The starting design is a 74-residue minibinder built from a helix and three strands. Its target is a thioesterase domain-containing protein from Planctomycetota, and the sequence used may be just one domain of that protein.

Target: MAFRRDPKTPAMTTDLPQHVFRLRVRYDECDPMGLVHHSNYLRYFEIGRTEFLRSSGGRYREVEEAGLYVVVVHIDCRYRASARYDDEIDIVTRIAKITAAKIIHEYEIRRGDEVLVQATVTLAVIDKTGRLQRVPEALLT

Starting binder: GPEDMYIVEVRVVVVDNKDLSKKQSLVFIFAVDKNIPGAVKKRIAKFFKLALAEGMKIAKKYPDPTITIDPIIS

Predicted complex (target, then binder):
């Protein structure tokens, strides 16, 4: 039986659009052992994509004011090592693909040159009733 | 009413990249009220966060885990 999910191919050497946001891991983001609670990696990804859009002059709030909501519909996340309290981490966000219906981001969480987490996240846009919508121009850079 | 509910199934698969014969999968089933669209976004986000947390509990058993979370639509 074939593997259900293909392993992620190493990142290409091409210059894909990307953004780096640096933050320091805070105490309340960690378990008692000083390791980042697993759910905070989704929050780090959200921070990364929010700041990436902001750096291009866009705002997710404006999309929401238009009645459109960006939601995660697929995650593929490889955990190599944990971030720790007081680490400085880089949240690297790359736009891997944008179609009429979906936005695909690649994320890395780095501590210096060490890659801690790698992820591919697919985002979709829904309206107030939960119906899928086209990706609005505000999200097309 | 229950006819206003959208059923979302989310599959979580955890595999060990160092031994591809090791994997586990879970399916989570959630009801979402179609008539509360602000709640739809929040509820979907909550389901993926829960699914990730459960996937990570499994992943701690593996030296090189990948967690895949995928909705089962239809």
């Amino acid at each position: 039986m074939a593997f259900r999910r293909d392993p992620k191919t190493p990142a290409m050497t091409t210059d894909l659009p990307q953004h780096v946001f640096r933050l320091r891991v805070r105490y309340d983001e960690c378990d008692p052992m000083g390791l980042v609670h697993h759910s905070n990696y989704l929050r780090y990804f959200e921070i990364g994509r929010t700041e990436f859009l902001r750096s291009s002059g866009g705002r997710y709030r404006e999309v929401e004011e238009a009645g459109l909501y960006v939601v995660v519909v697929h995650i593929d996340c490889r955990y190599r090592a944990s971030a720790r309290y007081d680490d400085e981490i880089d949240i690297v966000t790359r736009i891997a693909k944008i179609t009429a219906a979906k936005i695909i981001h690649e994320y890395e969480i780095r501590r210096g040159d060490e890659v801690l987490v790698q992820a591919t996240v697919t985002l979709a846009v829904i309206d107030k009733t939960g119906r899928l919508q086209r990706v609005p121009e505000a999200l097309l850079t | 009413g229950p006819e206003d509910m959208y059923i979302v199934e989310v599959r979580v698969v955890v595999v060990d990249n160092k031994d591809l014969s090791k994997k586990q999968s879970l399916v989570f089933i959630f009801a979402v009220d179609k008539n509360i669209p602000g709640a739809v976004k929040k509820r979907i986000a909550k389901f993926f966060k829960l699914a990730l947390a459960e996937g990570m509990k499994i992943a701690k058993k593996y030296p090189d885990p990948t967690i895949t979370i995928d909705p089962i639509i239809s």

At the outset, the binder has no reliably defined position on the target. All structures here are computed, so read every effect on binding as a prediction, not a measurement. Each mutant is made from, and compared with, the best design so far, called the parent.

## Mutant 1: V40I/I67V

When V40I/I67V is modeled, the stability of the complex is essentially unaffected. The mutant does take up a definable position. In the binder's helix, I40 rests against target I126, T129 and G130, while in its third strand V67 forms a backbone hydrogen bond with target C77. A clearer pose does not by itself amount to a predicted gain, and neither swap is kept.

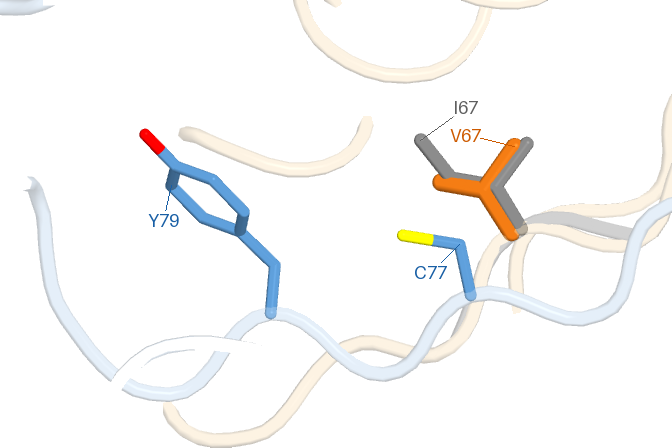
The I67V swap near target C77 and Y79, with the old side chain in gray, the new one in orange and target residues in blue. Throughout, dashed lines are the polar contacts of just the one model drawn; a bond that most other predictions lack is treated as absent in the text.

## Mutant 2: P65T

With P65T, the binder is expected to bind less tightly. Position 65 begins the third strand, where threonine would free the backbone from proline's ring. Neither parent nor mutant has a dependable pose, so contacts cannot explain the loss. Proline stays.

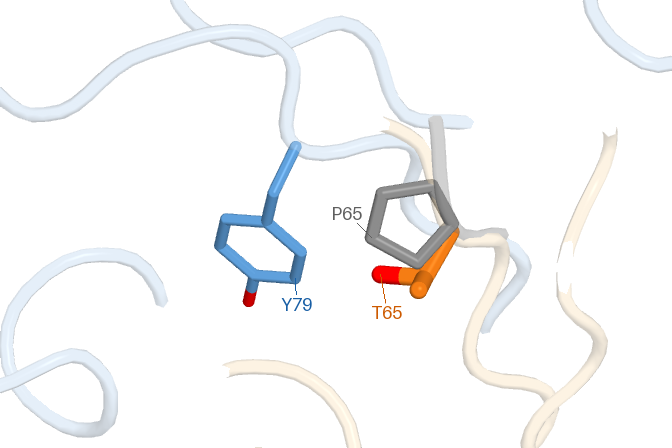
The P65T swap beside target Y79.

## Mutant 3: N17H

For the N17H variant, the predicted strength of binding shrinks. The swap replaces a small amide with a bulkier ring in a binder loop. Placement on the target is uncertain both before and after, leaving the cause open. The parent keeps N17.

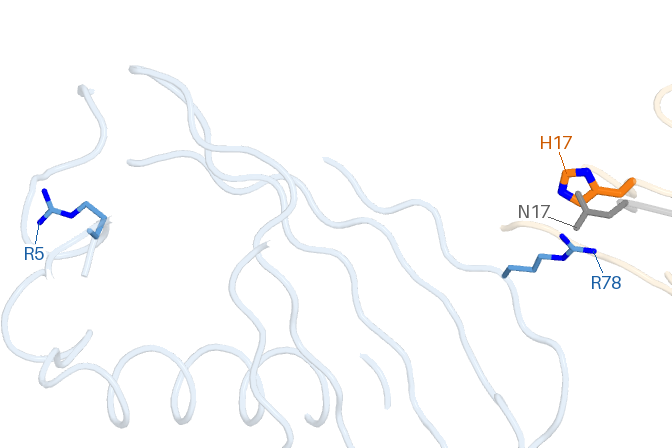
The N17H swap with target R5 and R78.

## Mutant 4: K49N

Modeling K49N leaves the complex about as stable as before. This helix position loses its positive charge and becomes shorter. The mutant settles with N49 against target L42, but an amide has little nonpolar surface to offer a leucine, which may be why the contact brings no advantage. The swap is not adopted.

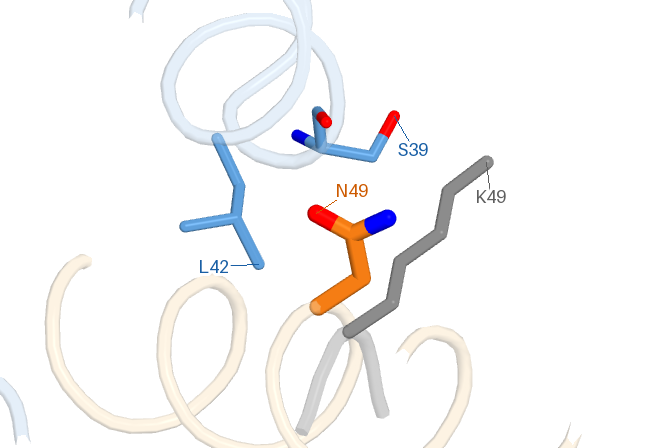
The K49N swap with target S39 and L42.

## Mutant 5: I44K/D64G

With I44K/D64G, weaker binding is expected. One swap puts a charge in place of a hydrophobic helix residue, and the other removes an acid from the loop before the third strand. Either could be costly, but they arrive together and no trustworthy pose is available to separate them. Both are dropped.

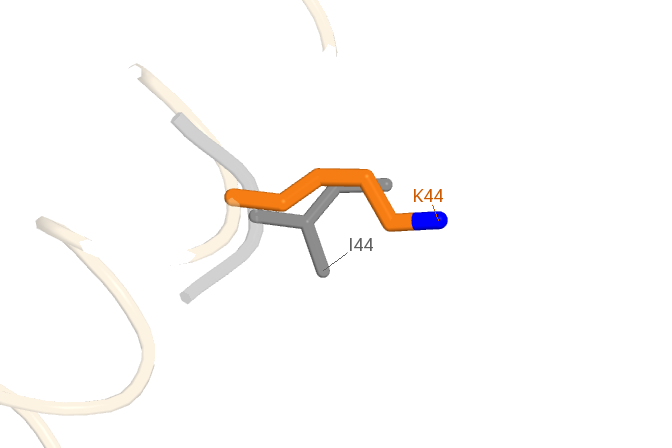
The I44K swap, with the old binder laid onto the new pose and no target residue near enough to draw.

## Mutant 6: I69V

For the I69V variant, predicted binding grows stronger. Where the parent has no settled position, the mutant places V69 of its third strand against target I75, with both side-chain contact and a hydrogen bond between the backbones. This is how two strands join edge to edge.

Valine and isoleucine both branch at the beta carbon and favor strands. Valine is one carbon smaller, so a reasonable inference is that a compact side chain fits this pairing better. I69V becomes the parent.

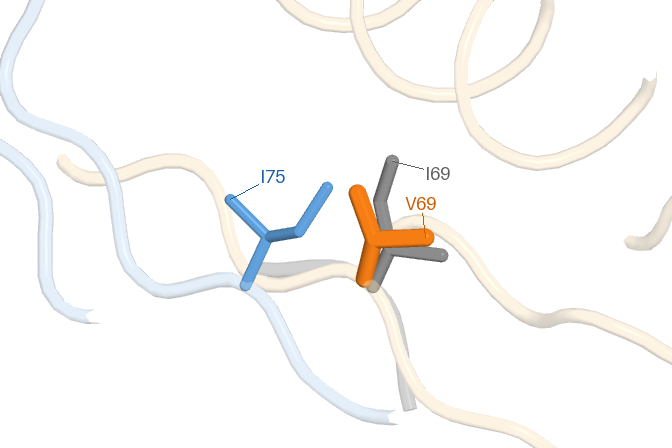
The I69V swap next to target I75.

## Mutant 7: T68D

When T68D is modeled, the complex is greatly destabilized. In the parent, T68 on the third strand hydrogen-bonds to target D76. The mutant no longer holds a defined pose. Aspartate probably turns a hydroxyl-to-acid bond into repulsion between two acids, and it is also a poorer strand former. T68 is retained.

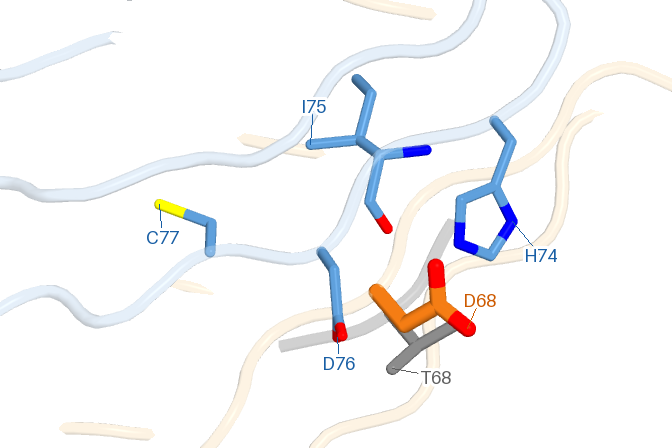
The T68D variant laid onto the earlier design's pose, with target H74, I75, D76 and C77.

## Mutant 8: D70Q

With D70Q, the binder is expected to bind far less tightly. Two places along the same strand, D70 lies against target H74 and hydrogen-bonds to it. With glutamine, the binder's placement becomes uncertain. Glutamine can form hydrogen bonds too, but it is longer and neutral, which suggests that the histidine favors aspartate's short reach, its charge, or both. D70 stays.

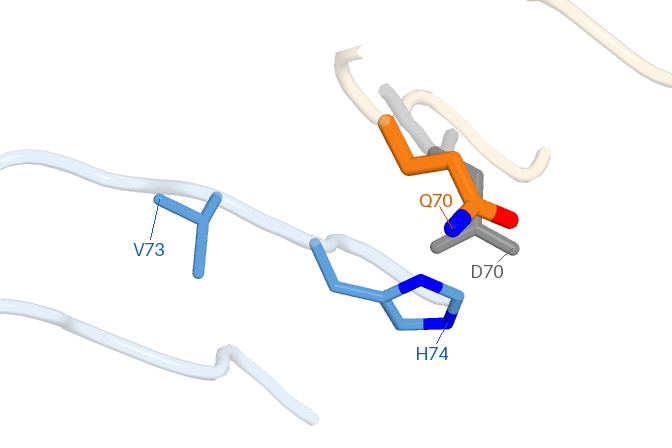
The D70Q swap with target V73 and H74.

## Mutant 9: K60E

For the K60E variant, the computed strength of binding grows. K60, near the end of the binder's helix, only grazes target H38. E60 hydrogen-bonds to that histidine and also rests against target Y79. A carboxylate can accept a hydrogen bond from a histidine ring, which lysine's charged tip cannot do, and this likely accounts for the gain. K60E joins I69V in the parent.

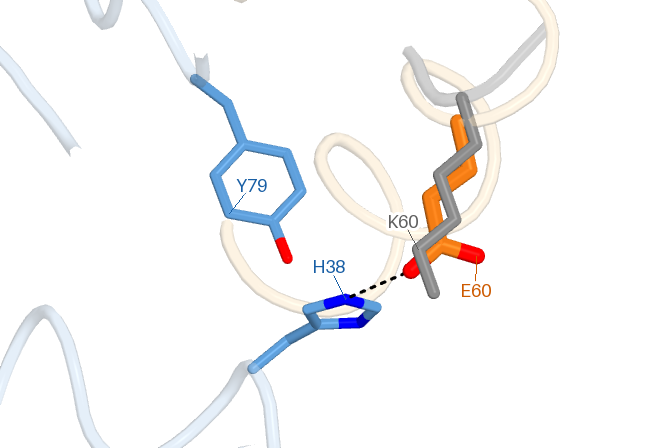
The K60E swap with target H38 and Y79.

## Mutant 10: A59G/I67L

Modeling A59G/I67L gives a much less stable complex. In the parent, helix residue A59 just brushes target Y79, and strand residue I67 makes a backbone hydrogen bond with target C77. The mutant loses its defined pose altogether.

Glycine tends to loosen a helix, and leucine lacks the beta branch shared by isoleucine and the valine tried here earlier. Both explanations are plausible, and this pair cannot distinguish them. The parent is unchanged.

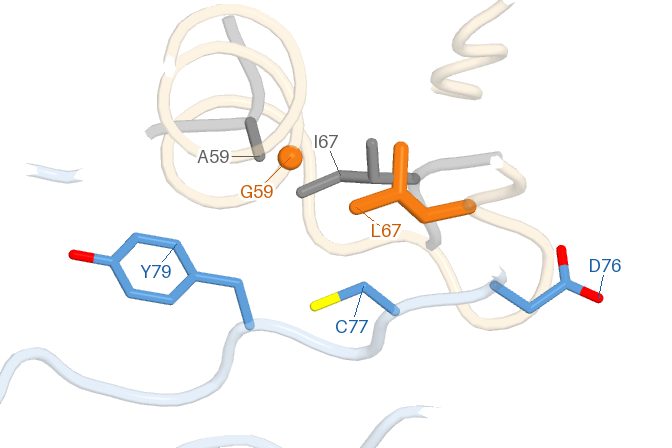
The A59G/I67L variant laid onto the earlier design's pose, with target D76, C77 and Y79.

## Mutant 11: P71L

With P71L, much tighter binding is expected. P71, in the third strand, already touches target V73. L71 keeps that contact and adds a hydrogen bond between their backbones. At the other end of the strand, the binder's P65 gains a backbone hydrogen bond to target R78.

Proline has no backbone NH to donate, so it can interrupt strand pairing. Leucine supplies that NH and appears to extend the pairing while offering a side chain that fits beside the valine. P71L is carried forward.

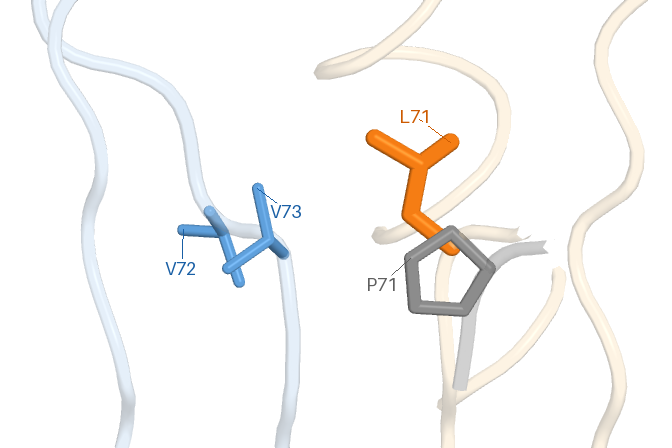
The P71L swap with target V72 and V73.

## Mutant 12: M56V

For the M56V variant, predicted binding strength shrinks sharply. From the binder's helix, M56 reaches three target rings: H38, Y41 and Y79. V56 reaches only H38. Nearby, binder L52 loses target I75 and C77, and K49 loses target S39. New contacts from binder N17 to target R78 and from P65 to the target Y79 backbone do not compensate.

The site seems to need methionine's long, flexible chain. Valine is short and is also less comfortable in a helix. M56 remains.

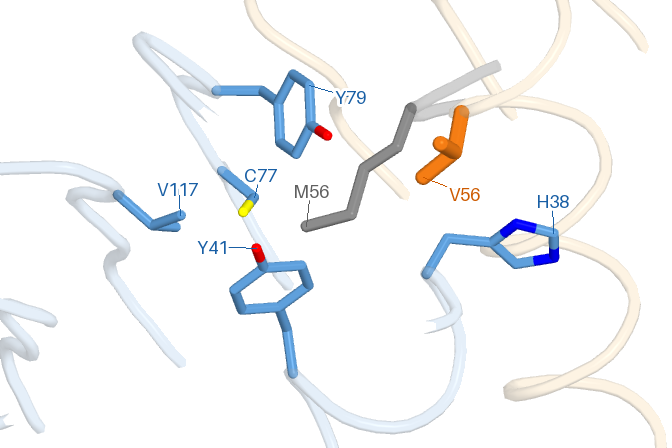
The M56V swap with target H38, Y41, C77, Y79 and V117.

## Mutant 13: F48Y

When F48Y is modeled, the complex is strongly destabilized. Helix residue F48 lies across target V72, V73, H74 and I75. Y48 keeps its packing with all but H74 and adds hydrogen bonds to the backbone of target V73 and H74. Binder K49 loses its contact with target S39.

New hydrogen bonds are not automatically a gain. The hydroxyl must shed water and find room next to the paired strands, and those costs may outweigh its bonds. The swap is discarded.

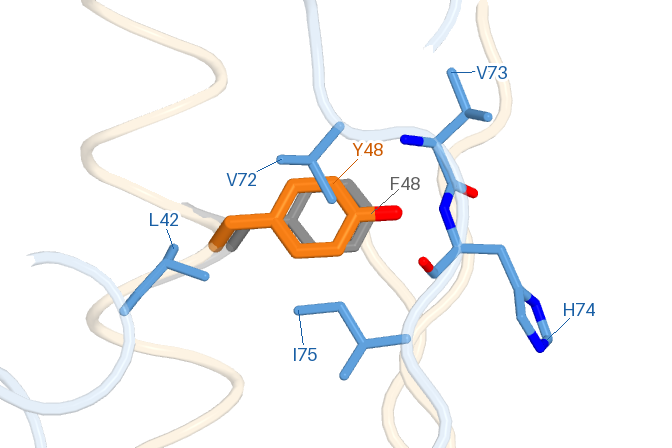
The F48Y swap with target L42, V72, V73, H74 and I75.

## Mutant 14: L71F

With L71F, the binder is expected to bind much more weakly. F71 preserves both the backbone bond and the packing with target V73, so the visible differences lie elsewhere. Binder F48 leaves target V73 and H74 and picks up L42, and K49 loses target S39. The N17 and P65 contacts seen with M56V reappear.

The larger ring may disturb how the neighboring helix sits. Taken with the proline result, this suggests that position 71 needs a free backbone NH and only moderate bulk. Leucine stays.

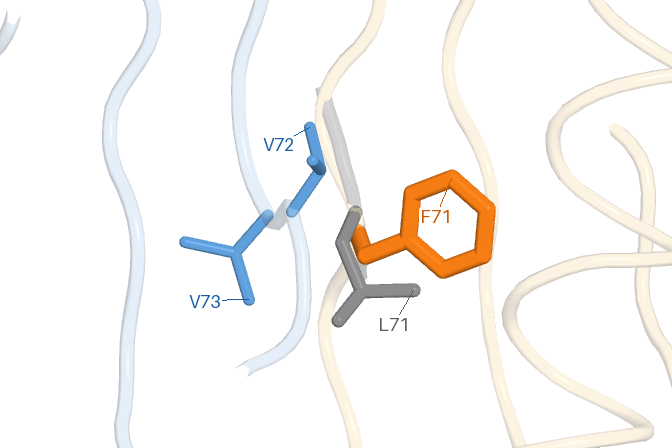
The L71F swap with target V72 and V73.

## Mutant 15: E60M

For the E60M variant, the predicted strength of binding falls. E60 bonds to target H38 and touches Y79, whereas M60 makes no lasting contact. Binder K41 also loses target V71, and L52 loses target I75 and C77. The same N17 and P65 contacts appear, along with a bond from binder Y6 to the target R131 backbone, without making up the difference.

Lysine and methionine both trail glutamate here, suggesting that the carboxylate matters more than length. E60 is kept.

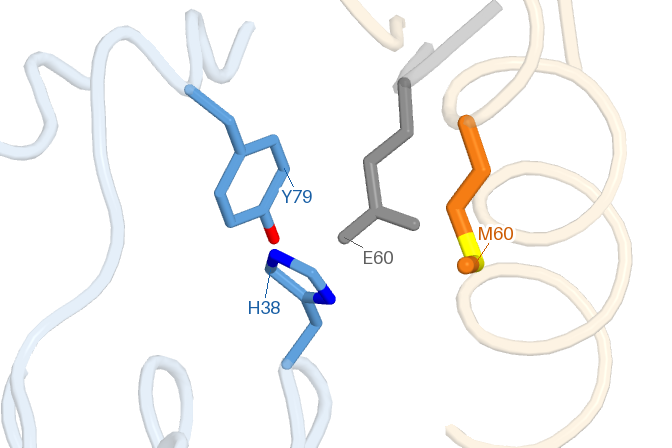
The E60M swap with target H38 and Y79.

## Mutant 16: L52F

Modeling L52F leaves the stability of the complex roughly unchanged. Leucine and phenylalanine at this helix position both contact target L42, I75 and C77. Around them, contacts are traded. Binder K49 gains target L42 and P65 gains packing and a backbone bond with target Y79, while A53 loses target H38 and S39 and E60 loses its contact with Y79. This hydrophobic patch apparently accepts either side chain, and the parent keeps leucine.

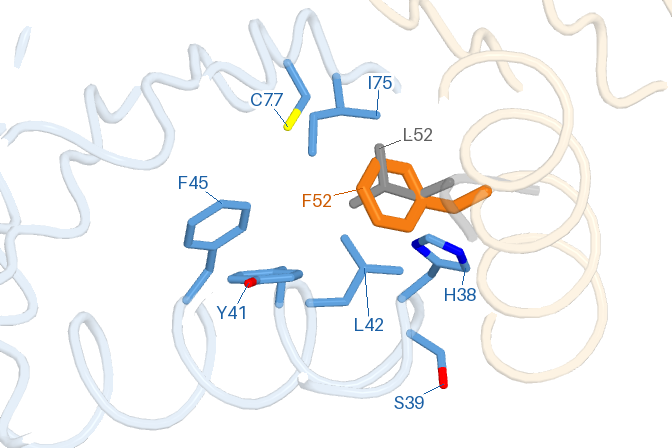
The L52F swap with target H38, S39, Y41, L42, F45, I75 and C77.

## Mutant 17: D64E

With D64E, far looser binding is expected. Loop residue D64 forms a salt bridge with target R78, and E64 forms bridges with both R78 and R80. The contacts do not explain the loss. The longer acid might change the loop's preferred shape, but that is conjecture. D64 is retained.

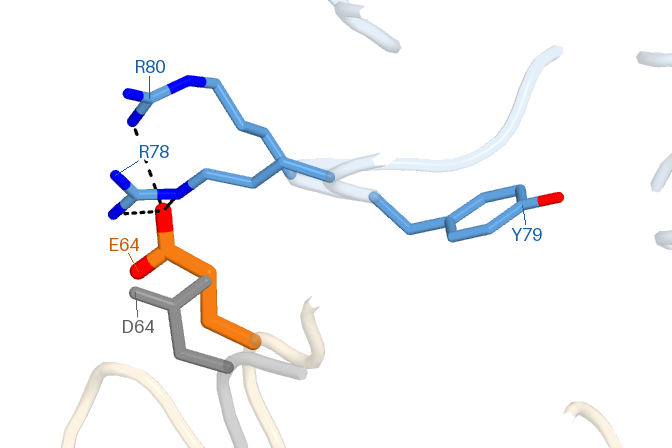
The D64E swap with target R78, Y79 and R80, the old binder laid onto the new pose.

## Mutant 18: V69W

For the V69W variant, computed binding strength drops steeply. W69 keeps valine's backbone bond and packing with target I75, and adds contact with V72 and a backbone hydrogen bond to H74. However, binder F48 loses target V72 and V73, and K41 loses target V71. New contacts form from F48, M56 and N17 to target L42, S39 and R78, respectively.

Tryptophan seems to take up room that the helix was using. This agrees with the earlier preference for valine over isoleucine, and V69 stays.

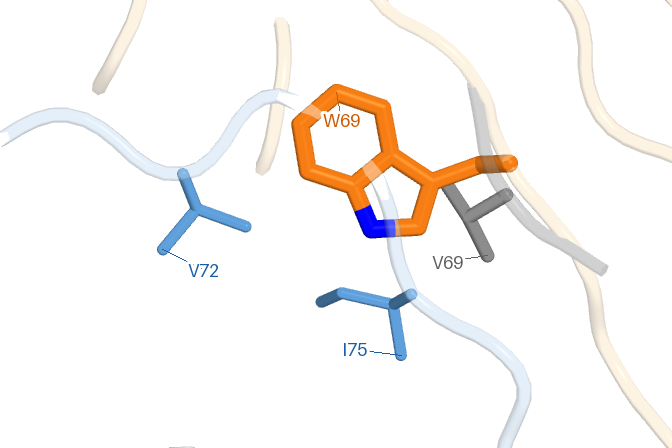
The V69W swap with target V72 and I75.

## Mutant 19: A45G/F48M

When A45G/F48M is modeled, the complex is stabilized. Both swaps lie in the helix. A45 only skims target L42, and G45 has no persistent contact. M48 keeps the packing with target V72, V73 and I75 but gives up H74. Binder I44 gains contact with target V71, while K41 loses a salt bridge to target E64.

A flexible, nonpolar methionine may fit this surface more easily than either aromatic ring, or removing alanine's methyl group may let the helix settle. Neither swap is tested alone, so the credit belongs to the pair, and both are kept.

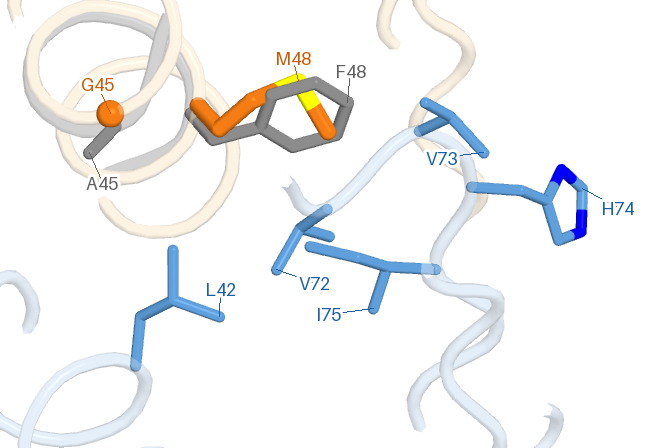
The A45G/F48M swaps with target L42, V72, V73, H74 and I75.

## What the target wants

The best design overall carries A45G/F48M/K60E/I69V/P71L. It has a well-defined modeled interface and is predicted to bind far more tightly than the starting design.

Final binder: GPEDMYIVEVRVVVVDNKDLSKKQSLVFIFAVDKNIPGAVKKRIGKFMKLALAEGMKIAEKYPDPTITVDLIIS

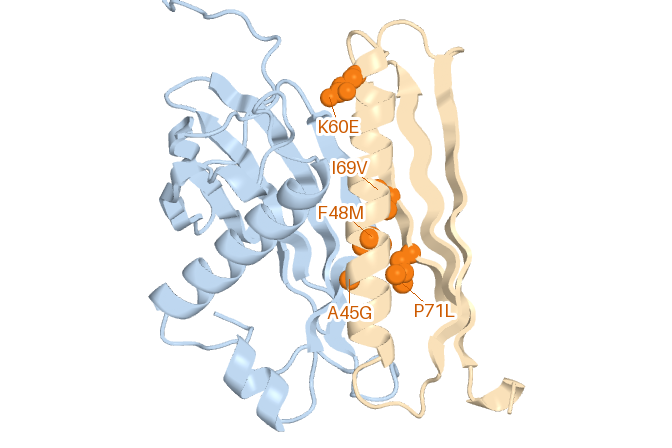
The whole final complex, with the target in pale blue, the binder in pale orange and side chains that differ from the start as orange spheres.

The predictions favor, first, a binder strand that pairs with the target's strand. Binder I67, V69 and L71 make backbone bonds to target C77, I75 and V73. These positions suit aliphatic side chains, with compact valine at 69 and leucine, with its free NH, at 71. Between them, short polar residues match their neighbors: T68 with target D76, and D70 with target H74. Just before the strand, D64 pairs with target R78.

Second, they favor a helix with a nonpolar face. Binder I44 and M48 cover target V71, V72, V73 and I75, with M48 supported only in combination with G45. Leucine or phenylalanine at 52 meets target L42, I75 and C77, and the long M56 reaches target H38, Y41 and Y79. An acid at 60 supplies a hydrogen bond to target H38.

They disfavor aromatic bulk at binder positions 69 and 71, proline at 71, tyrosine at 48, valine at 56, an acid facing target D76, and the longer replacements tried at 64 and 70. Several of these swaps add contacts and still weaken predicted binding, so judge a swap by how well the strand and helix sit together on the target.